The starting design is a 63-residue minibinder with two helices, modelled against an antitoxin SocA-like Panacea domain-containing protein.

The target sequence is: MNKLADHILYRANQLNKPITNLQLQKVWYFTLGYLINKGYIKEAKNEFEDSNLQAWLYGPVVPELYEKYKEYKSTPIQDEGKEISTYTDRDIQNMIDKLILMNPFTLVDMSHTHTLWVKNKDAIENNGYRPKYKFENLEETFNG

The starting binder sequence is: MTKDERKDLKRLRRMEKAEAKFQKVVNRLKKKGGPPTPEEQAELDKAKLKHAIAAIKYVLGLD

In silico complex, binder last:
């Protein structure tokens, strides 16, 4: 169970803005980055720990989450999500909503500026390489 | 409007401006057709990067 993903889908449903698998991955990643940037380190570690987060061609992906919704391809996910008490904080929900409303390819382009993707760009683009994130990569990116 | 809301609106406007500039480059190259020259590719990459940076600042509340 991915609690953060469930809450993101819940917010998308509340906004009446169904999101695609691509959007879910990017919103998940940048919400995690926001948590790190704002000092919610325990929450970020809890979500990251078993995620197996990887850098793919179109940026960061949680592979099990991708597989769960791959049947939708490029169409919006039909899942109401679930409100998760950890993420009901107003500032966290406002950030999630902001990310949901952004152009998902803007989020892809943002992720392409991050060190892990930049360092591995040629191997990702040409050889199908999907390097795994370490939490330290995220700290470097989002804490500076 | 609070000070924080004004700052956030300013960040949003900067991101939208950078997006518009990036889209103008994209549209010009599409109308021209064919693969970009090295100079055109550098122009596209620069505009794309400026937009991505402005978007990151908007998301994270950075100036």
């Amino acid at each position: 169970m991915n609690k953060l993903a469930d809450h993101i889908l819940y917010r998308a449903n509340q906004l009446n803005k169904p999101i695609t698998n691509l959007q879910l991955q990017k919103v998940w990643y940048f919400t995690l980055g926001y948590l790190i940037n704002k000092g919610y380190i325990k929450e970020a570690k809890n979500e990251f720990e078993d995620s197996n987060l990887q850098a793919w061609l179109y940026g960061p992906v949680v592979p099990e989450l991708y597989e769960k919704y791959k049947e939708y391809k490029s169409t919006p996910i039909q899942d109401e999500g679930k409100e998760i008490s950890t993420y009901t904080d107003r500032d966290i929900q406002n950030m999630i909503d902001k990310l949901i409303l952004m152009n998902p390819f803007t989020l892809v382009d943002m992720s392409h500026t991050h060190t892990l993707w930049v360092k591995n760009k040629d191997a990702i683009e040409n050889n199908g390489y999907r390097p795994k994130y370490k939490f330290e990569n995220l700290e470097e990116t989002f804490n500076g | 409007m609070t000070k924080d809301e004004r700052k956030d609106l300013k960040r949003l406007r900067r991101m939208e401006k950078a997006e518009a500039k990036f889209q103008k480059v994209v549209n010009r190259l599409k109308k021209k057709g064919g693969p970009p020259t090295p100079e055109e590719q550098a122009e596209l990459d620069k505009a794309k990067l400026k937009h991505a940076i402005a978007a990151i600042k908007y998301v994270l509340g950075l100036d």

The binder lays its second helix across a mostly helical patch of the target. Binder A55, I56 and V59 gather around target M110, with V59 also reaching target M95, L99 and M102. On one side, binder K48 and A52 meet target D109, and binder H51 rests on target T106. On the other, binder Y58 lies against target K98 and M102, and binder L60 against target F142. The first helix adds a salt bridge from D8 to target K98. All structures and binding outcomes described here are computational predictions, not measurements.

The first mutant, V59A, is strongly favored by the calculation. The valine sits among target M95, L99, M102 and M110, whereas alanine only grazes them. In exchange, binder L49 gains contact with target T113, and binder L60 with target Y34. The branched valine may have propped the helix away from the surface, and alanine, which also suits a helix better, may let it settle. V59A is carried forward.

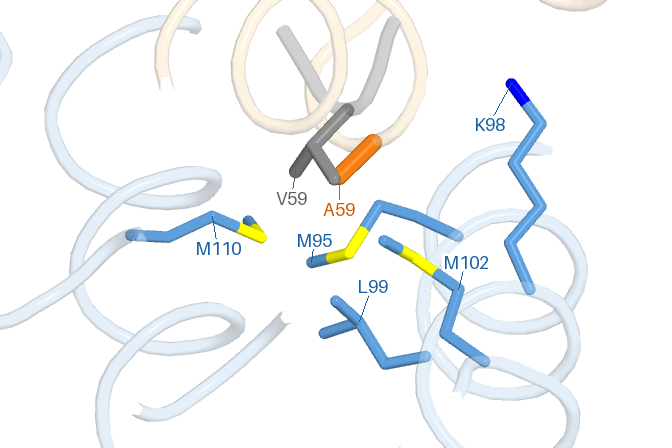
V59A beside target M95, K98, L99, M102 and M110, with the old side chain gray, the new one orange and target residues blue. Only one of the repeated predictions is pictured each time, with dashes for its possible hydrogen bonds; the text goes by what most predictions agree on, which may be fewer bonds.

Adding L49Y and I56H, both in the second helix, is predicted to be helpful. Tyrosine keeps the contact with target T113, while histidine stays against target M110 and adds a hydrogen bond to target H114 that isoleucine cannot make. Binder A52 shifts from target D109 to M110, and binder A59 settles on target M102. The new bond is a plausible contributor, although neither replacement is tested alone. Both join the best design so far.

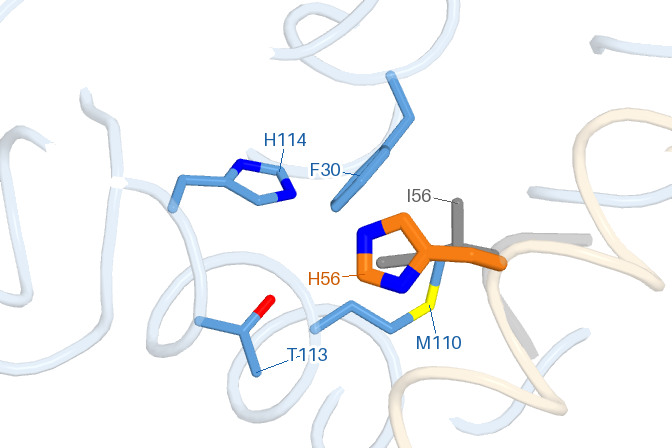
I56H with target F30, M110, T113 and H114.

The pair H56F and Y58V is expected to hurt badly. The mutant cannot be placed reliably on the target, so its contacts are unknown. Phenylalanine lacks the ring nitrogens needed to bond with target H114, and valine is probably too short to cover target K98 and M102 as tyrosine does. Either loss could matter, and neither replacement is kept.

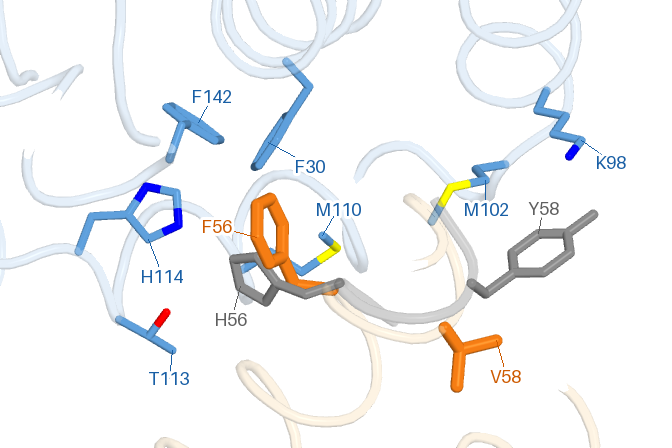
H56F and Y58V with nearby target residues, including K98, M102, M110 and H114.

With Y49N and H56T, the modelled interface deteriorates sharply. The binder adopts a different pose, in which N49 hydrogen-bonds to target T115 and E140 instead of resting on T113. Binder T56 touches target M110 and F142 and still bonds to H114. The added polar contacts apparently do not compensate for the lost rings or the altered placement.

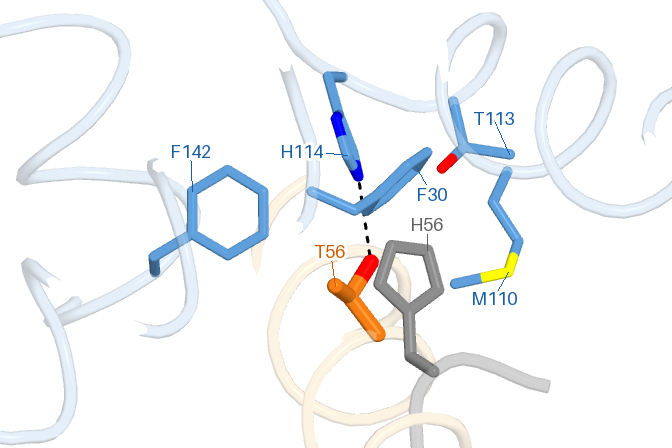
H56T among target F30, M110, T113, H114 and F142.

H56Y together with L60M is predicted to be tolerated, with no clear gain. Tyrosine gives up the bond to target H114 but spreads over target F30, M110 and F142. Methionine keeps target Y34 and exchanges F142 for N37, while binder A59 loses its hold on target M102. Broader packing may offset these losses, and the best design so far is unchanged.

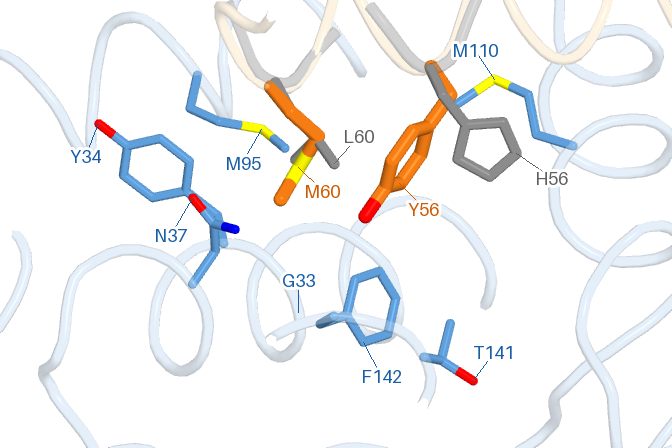
L60M and H56Y near target Y34, N37, M110 and F142.

The calculation strongly disfavors A52V with A59P. No dependable pose emerges. The two alanines had fitted against target M110 and M102, respectively. Proline removes a backbone hydrogen-bond donor and may distort the end of the helix, while valine adds branching where space may be scarce.

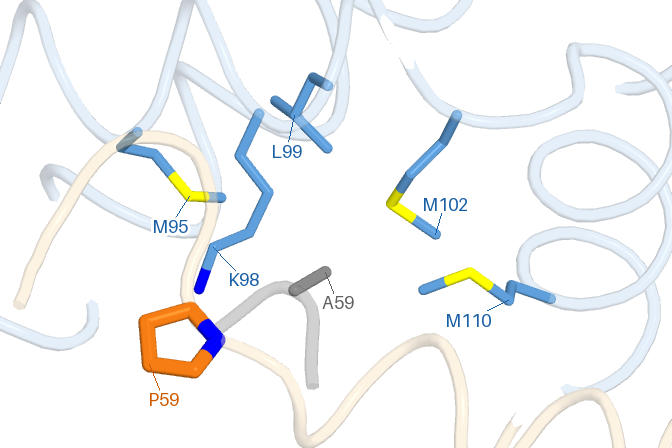
A59P, overlaid on the earlier pose, with target M95, K98, L99, M102 and M110.

Restoring two starting residues through H56I and A59V is predicted to be harmful. Valine regains its contacts with target M95, L99 and M110, but position 56 loses the bond to target H114 and binder L60 parts from target F142. As in the first mutant, touching more of the target from position 59 does not bring a better prediction.

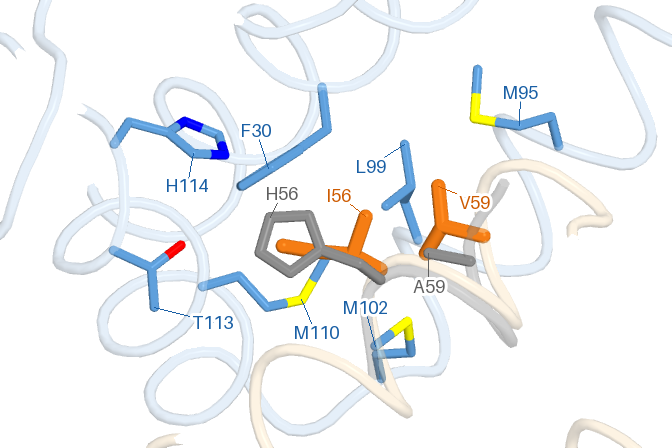
A59V and H56I with target M95, L99, M102, M110 and H114.

A42E combined with A55S is predicted to be very damaging. The binder's placement becomes uncertain. Binder A42 has no lasting contact with the target, whereas A55 lies directly on target M110. A hydroxyl may be poorly suited to that nonpolar contact, though an effect of the glutamate cannot be excluded.

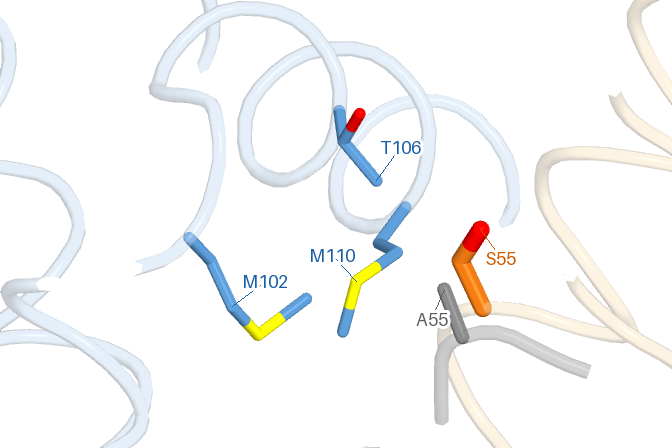
A55S facing target M102, T106 and M110.

The mutant carrying A55I and Y58W is heavily disfavored. It too lacks a reliable pose. Both replacements enlarge side chains that already meet the target, at M110 for the first and at K98 and M102 for the second, so crowding is a reasonable guess.

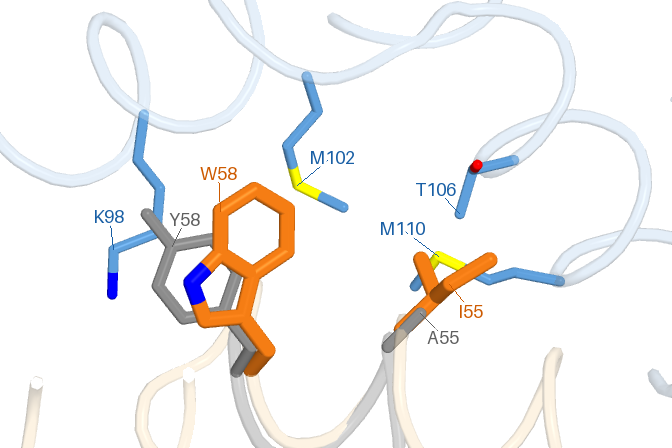
Y58W and A55I, overlaid on the earlier pose, with target K98, M102, T106 and M110.

A55M on its own is expected to hurt severely. The calculation finds no convincing arrangement for the complex, and here a single replacement is responsible. Methionine is nonpolar and forms helices readily, so the likely problem is its size: there seems to be room for little more than a methyl group against target M110.

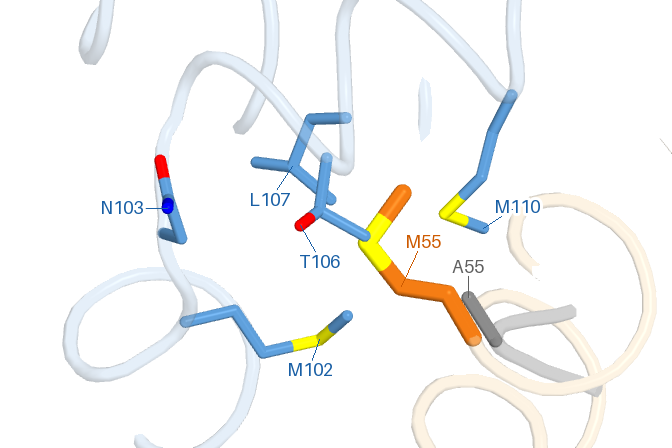
A55M, overlaid on the earlier pose, with target M102, N103, T106, L107 and M110.

A52I and H56L together make the modelled interface deteriorate greatly. Isoleucine reaches target D109 and T113 as well as M110, while leucine keeps M110 but cannot bond to target H114. Binder Y49 loses target T113, and binder A59 loses target M102. Extra bulk at position 52 may disturb contacts along the helix, but its effect cannot be separated from that of the lost bond.

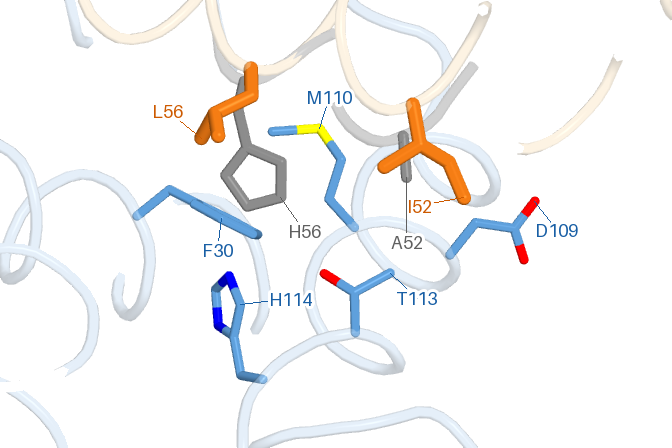
A52I and H56L with target F30, D109, M110, T113 and H114.

Combining E19L with A52K is predicted to be highly damaging. No trustworthy pose is obtained. Binder E19, in the first helix, only brushes target N103, whereas A52 sits against target M110. Lysine could in principle pair with nearby target D109, but its long, charged side chain probably fits poorly in the space alanine occupied.

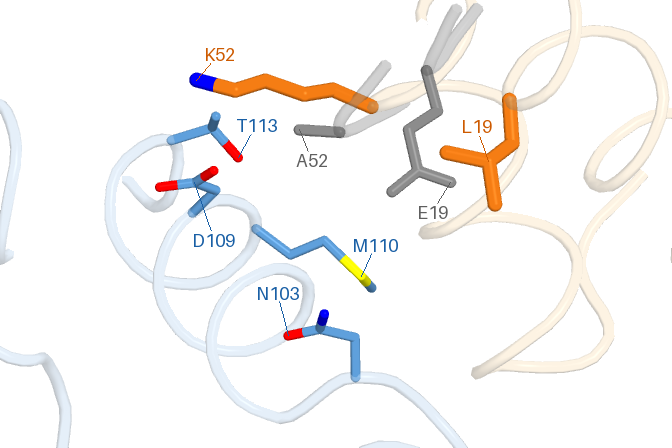
A52K and E19L with target N103, D109, M110 and T113.

D4A and K24A are predicted to be harmless, leaving the interface about as it was. Both lie in the first helix, and neither position engages the target steadily before or after replacement. Their charges appear dispensable, but the alanines offer no advantage and are not kept.

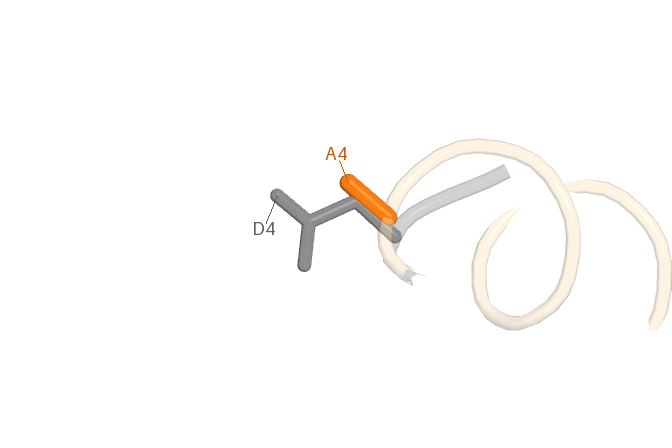
D4A, with no target residue close enough to be drawn.

The calculation disfavors F22Y with Y58W. Position 22, in the first helix, only skims target D109 with either ring. Tryptophan preserves the packing on target K98 and M102 and the backbone hydrogen bond to K98, but binder L60 loses target Y34. The larger ring may nudge the helix end, although the contacts offer little further explanation.

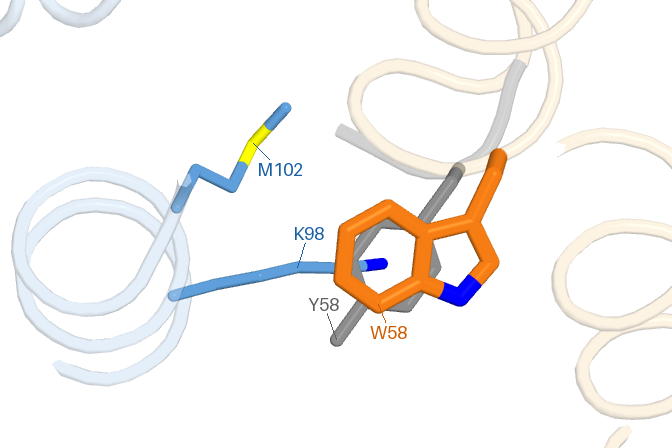
Y58W against target K98 and M102.

A52W paired with L62T is expected to do considerable harm. The binder has no well-defined position on the target. Its L62 lies in the terminal loop and scarcely meets target N37, so suspicion falls mainly on the tryptophan, which puts a large ring where a methyl group met target M110.

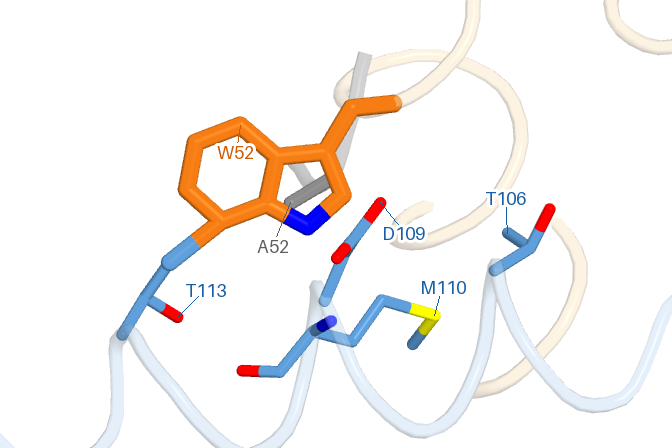
A52W with target T106, D109, M110 and T113.

With K48R and L60Y, the modelled interface improves. Tyrosine keeps leucine's contacts with target Y34 and F142, adds target F30 and M95, and hydrogen-bonds to the backbone of F30. A ring tipped with a hydroxyl seems well matched to this aromatic patch. Arginine stays against target D109 without the salt bridge that lysine made, and binder A52 regains contact with D109. The contacts point to the tyrosine, though its contribution is not isolated. Both replacements are carried forward.

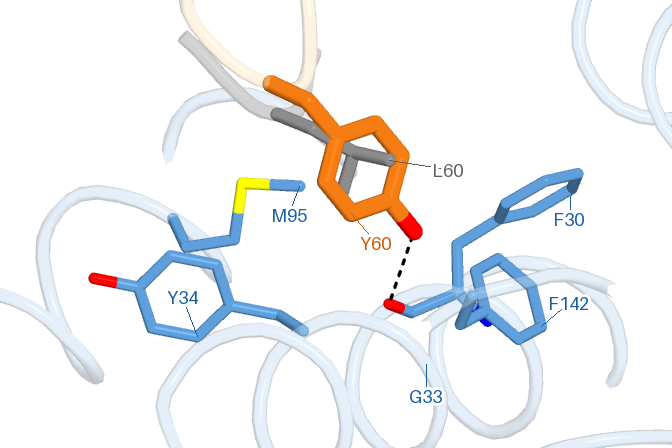
L60Y among target F30, G33, Y34, M95 and F142.

E19D with R48P is predicted to be very harmful. The shorter aspartate loses glancing contacts with target N103 and T106, and proline gives up arginine's contact with target D109. Proline within the second helix may also bend the segment that carries most of the interface.

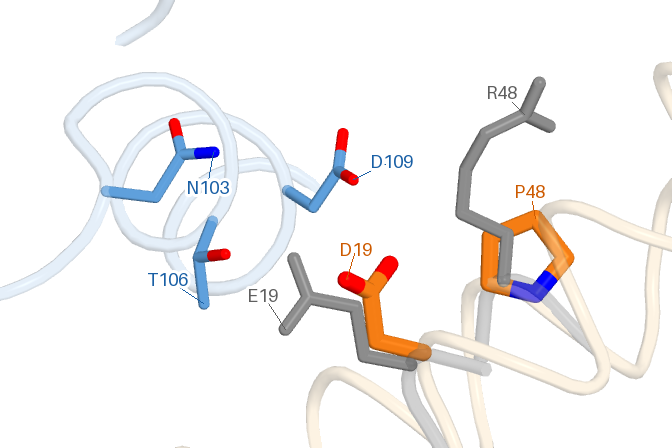
E19D and R48P with target N103, T106 and D109.

The best design overall carries K48R, L49Y, I56H, V59A and L60Y. The calculation strongly favors it over the starting design and models its interface with confidence.

Its sequence is: MTKDERKDLKRLRRMEKAEAKFQKVVNRLKKKGGPPTPEEQAELDKARYKHAIAAHKYAYGLD

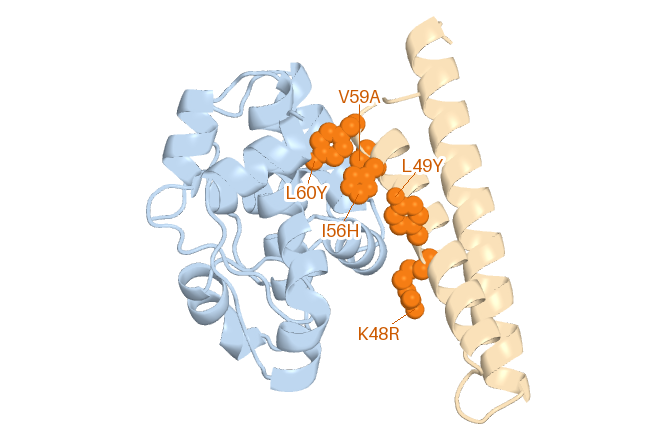
The final complex, with the target pale blue, the binder pale orange and side chains that differ from the start shown as orange spheres.

For this target, the predictions favor an unbroken helix that presents small side chains to target M110 and M102. Alanine is preferred at binder positions 52, 55 and 59, with direct evidence at 55 and 59 and evidence from paired replacements at 52. Around this flat center, the favored residues are rings with polar groups: Y49 on target T113, H56 on target M110 and bonded to H114, Y58 across target K98 and M102, and Y60 among target F30, Y34, M95 and F142. Tyrosine also appears tolerated at 56, at least alongside L60M.

At the edges, binder R48 meets target D109, H51 meets target T106 and D8 pairs with target K98, although H51 and D8 are never varied. The predictions argue against added bulk at 52, 55 or 59 and, less directly, against serine at 55, valine or tryptophan at 58, and proline in the contacting helix.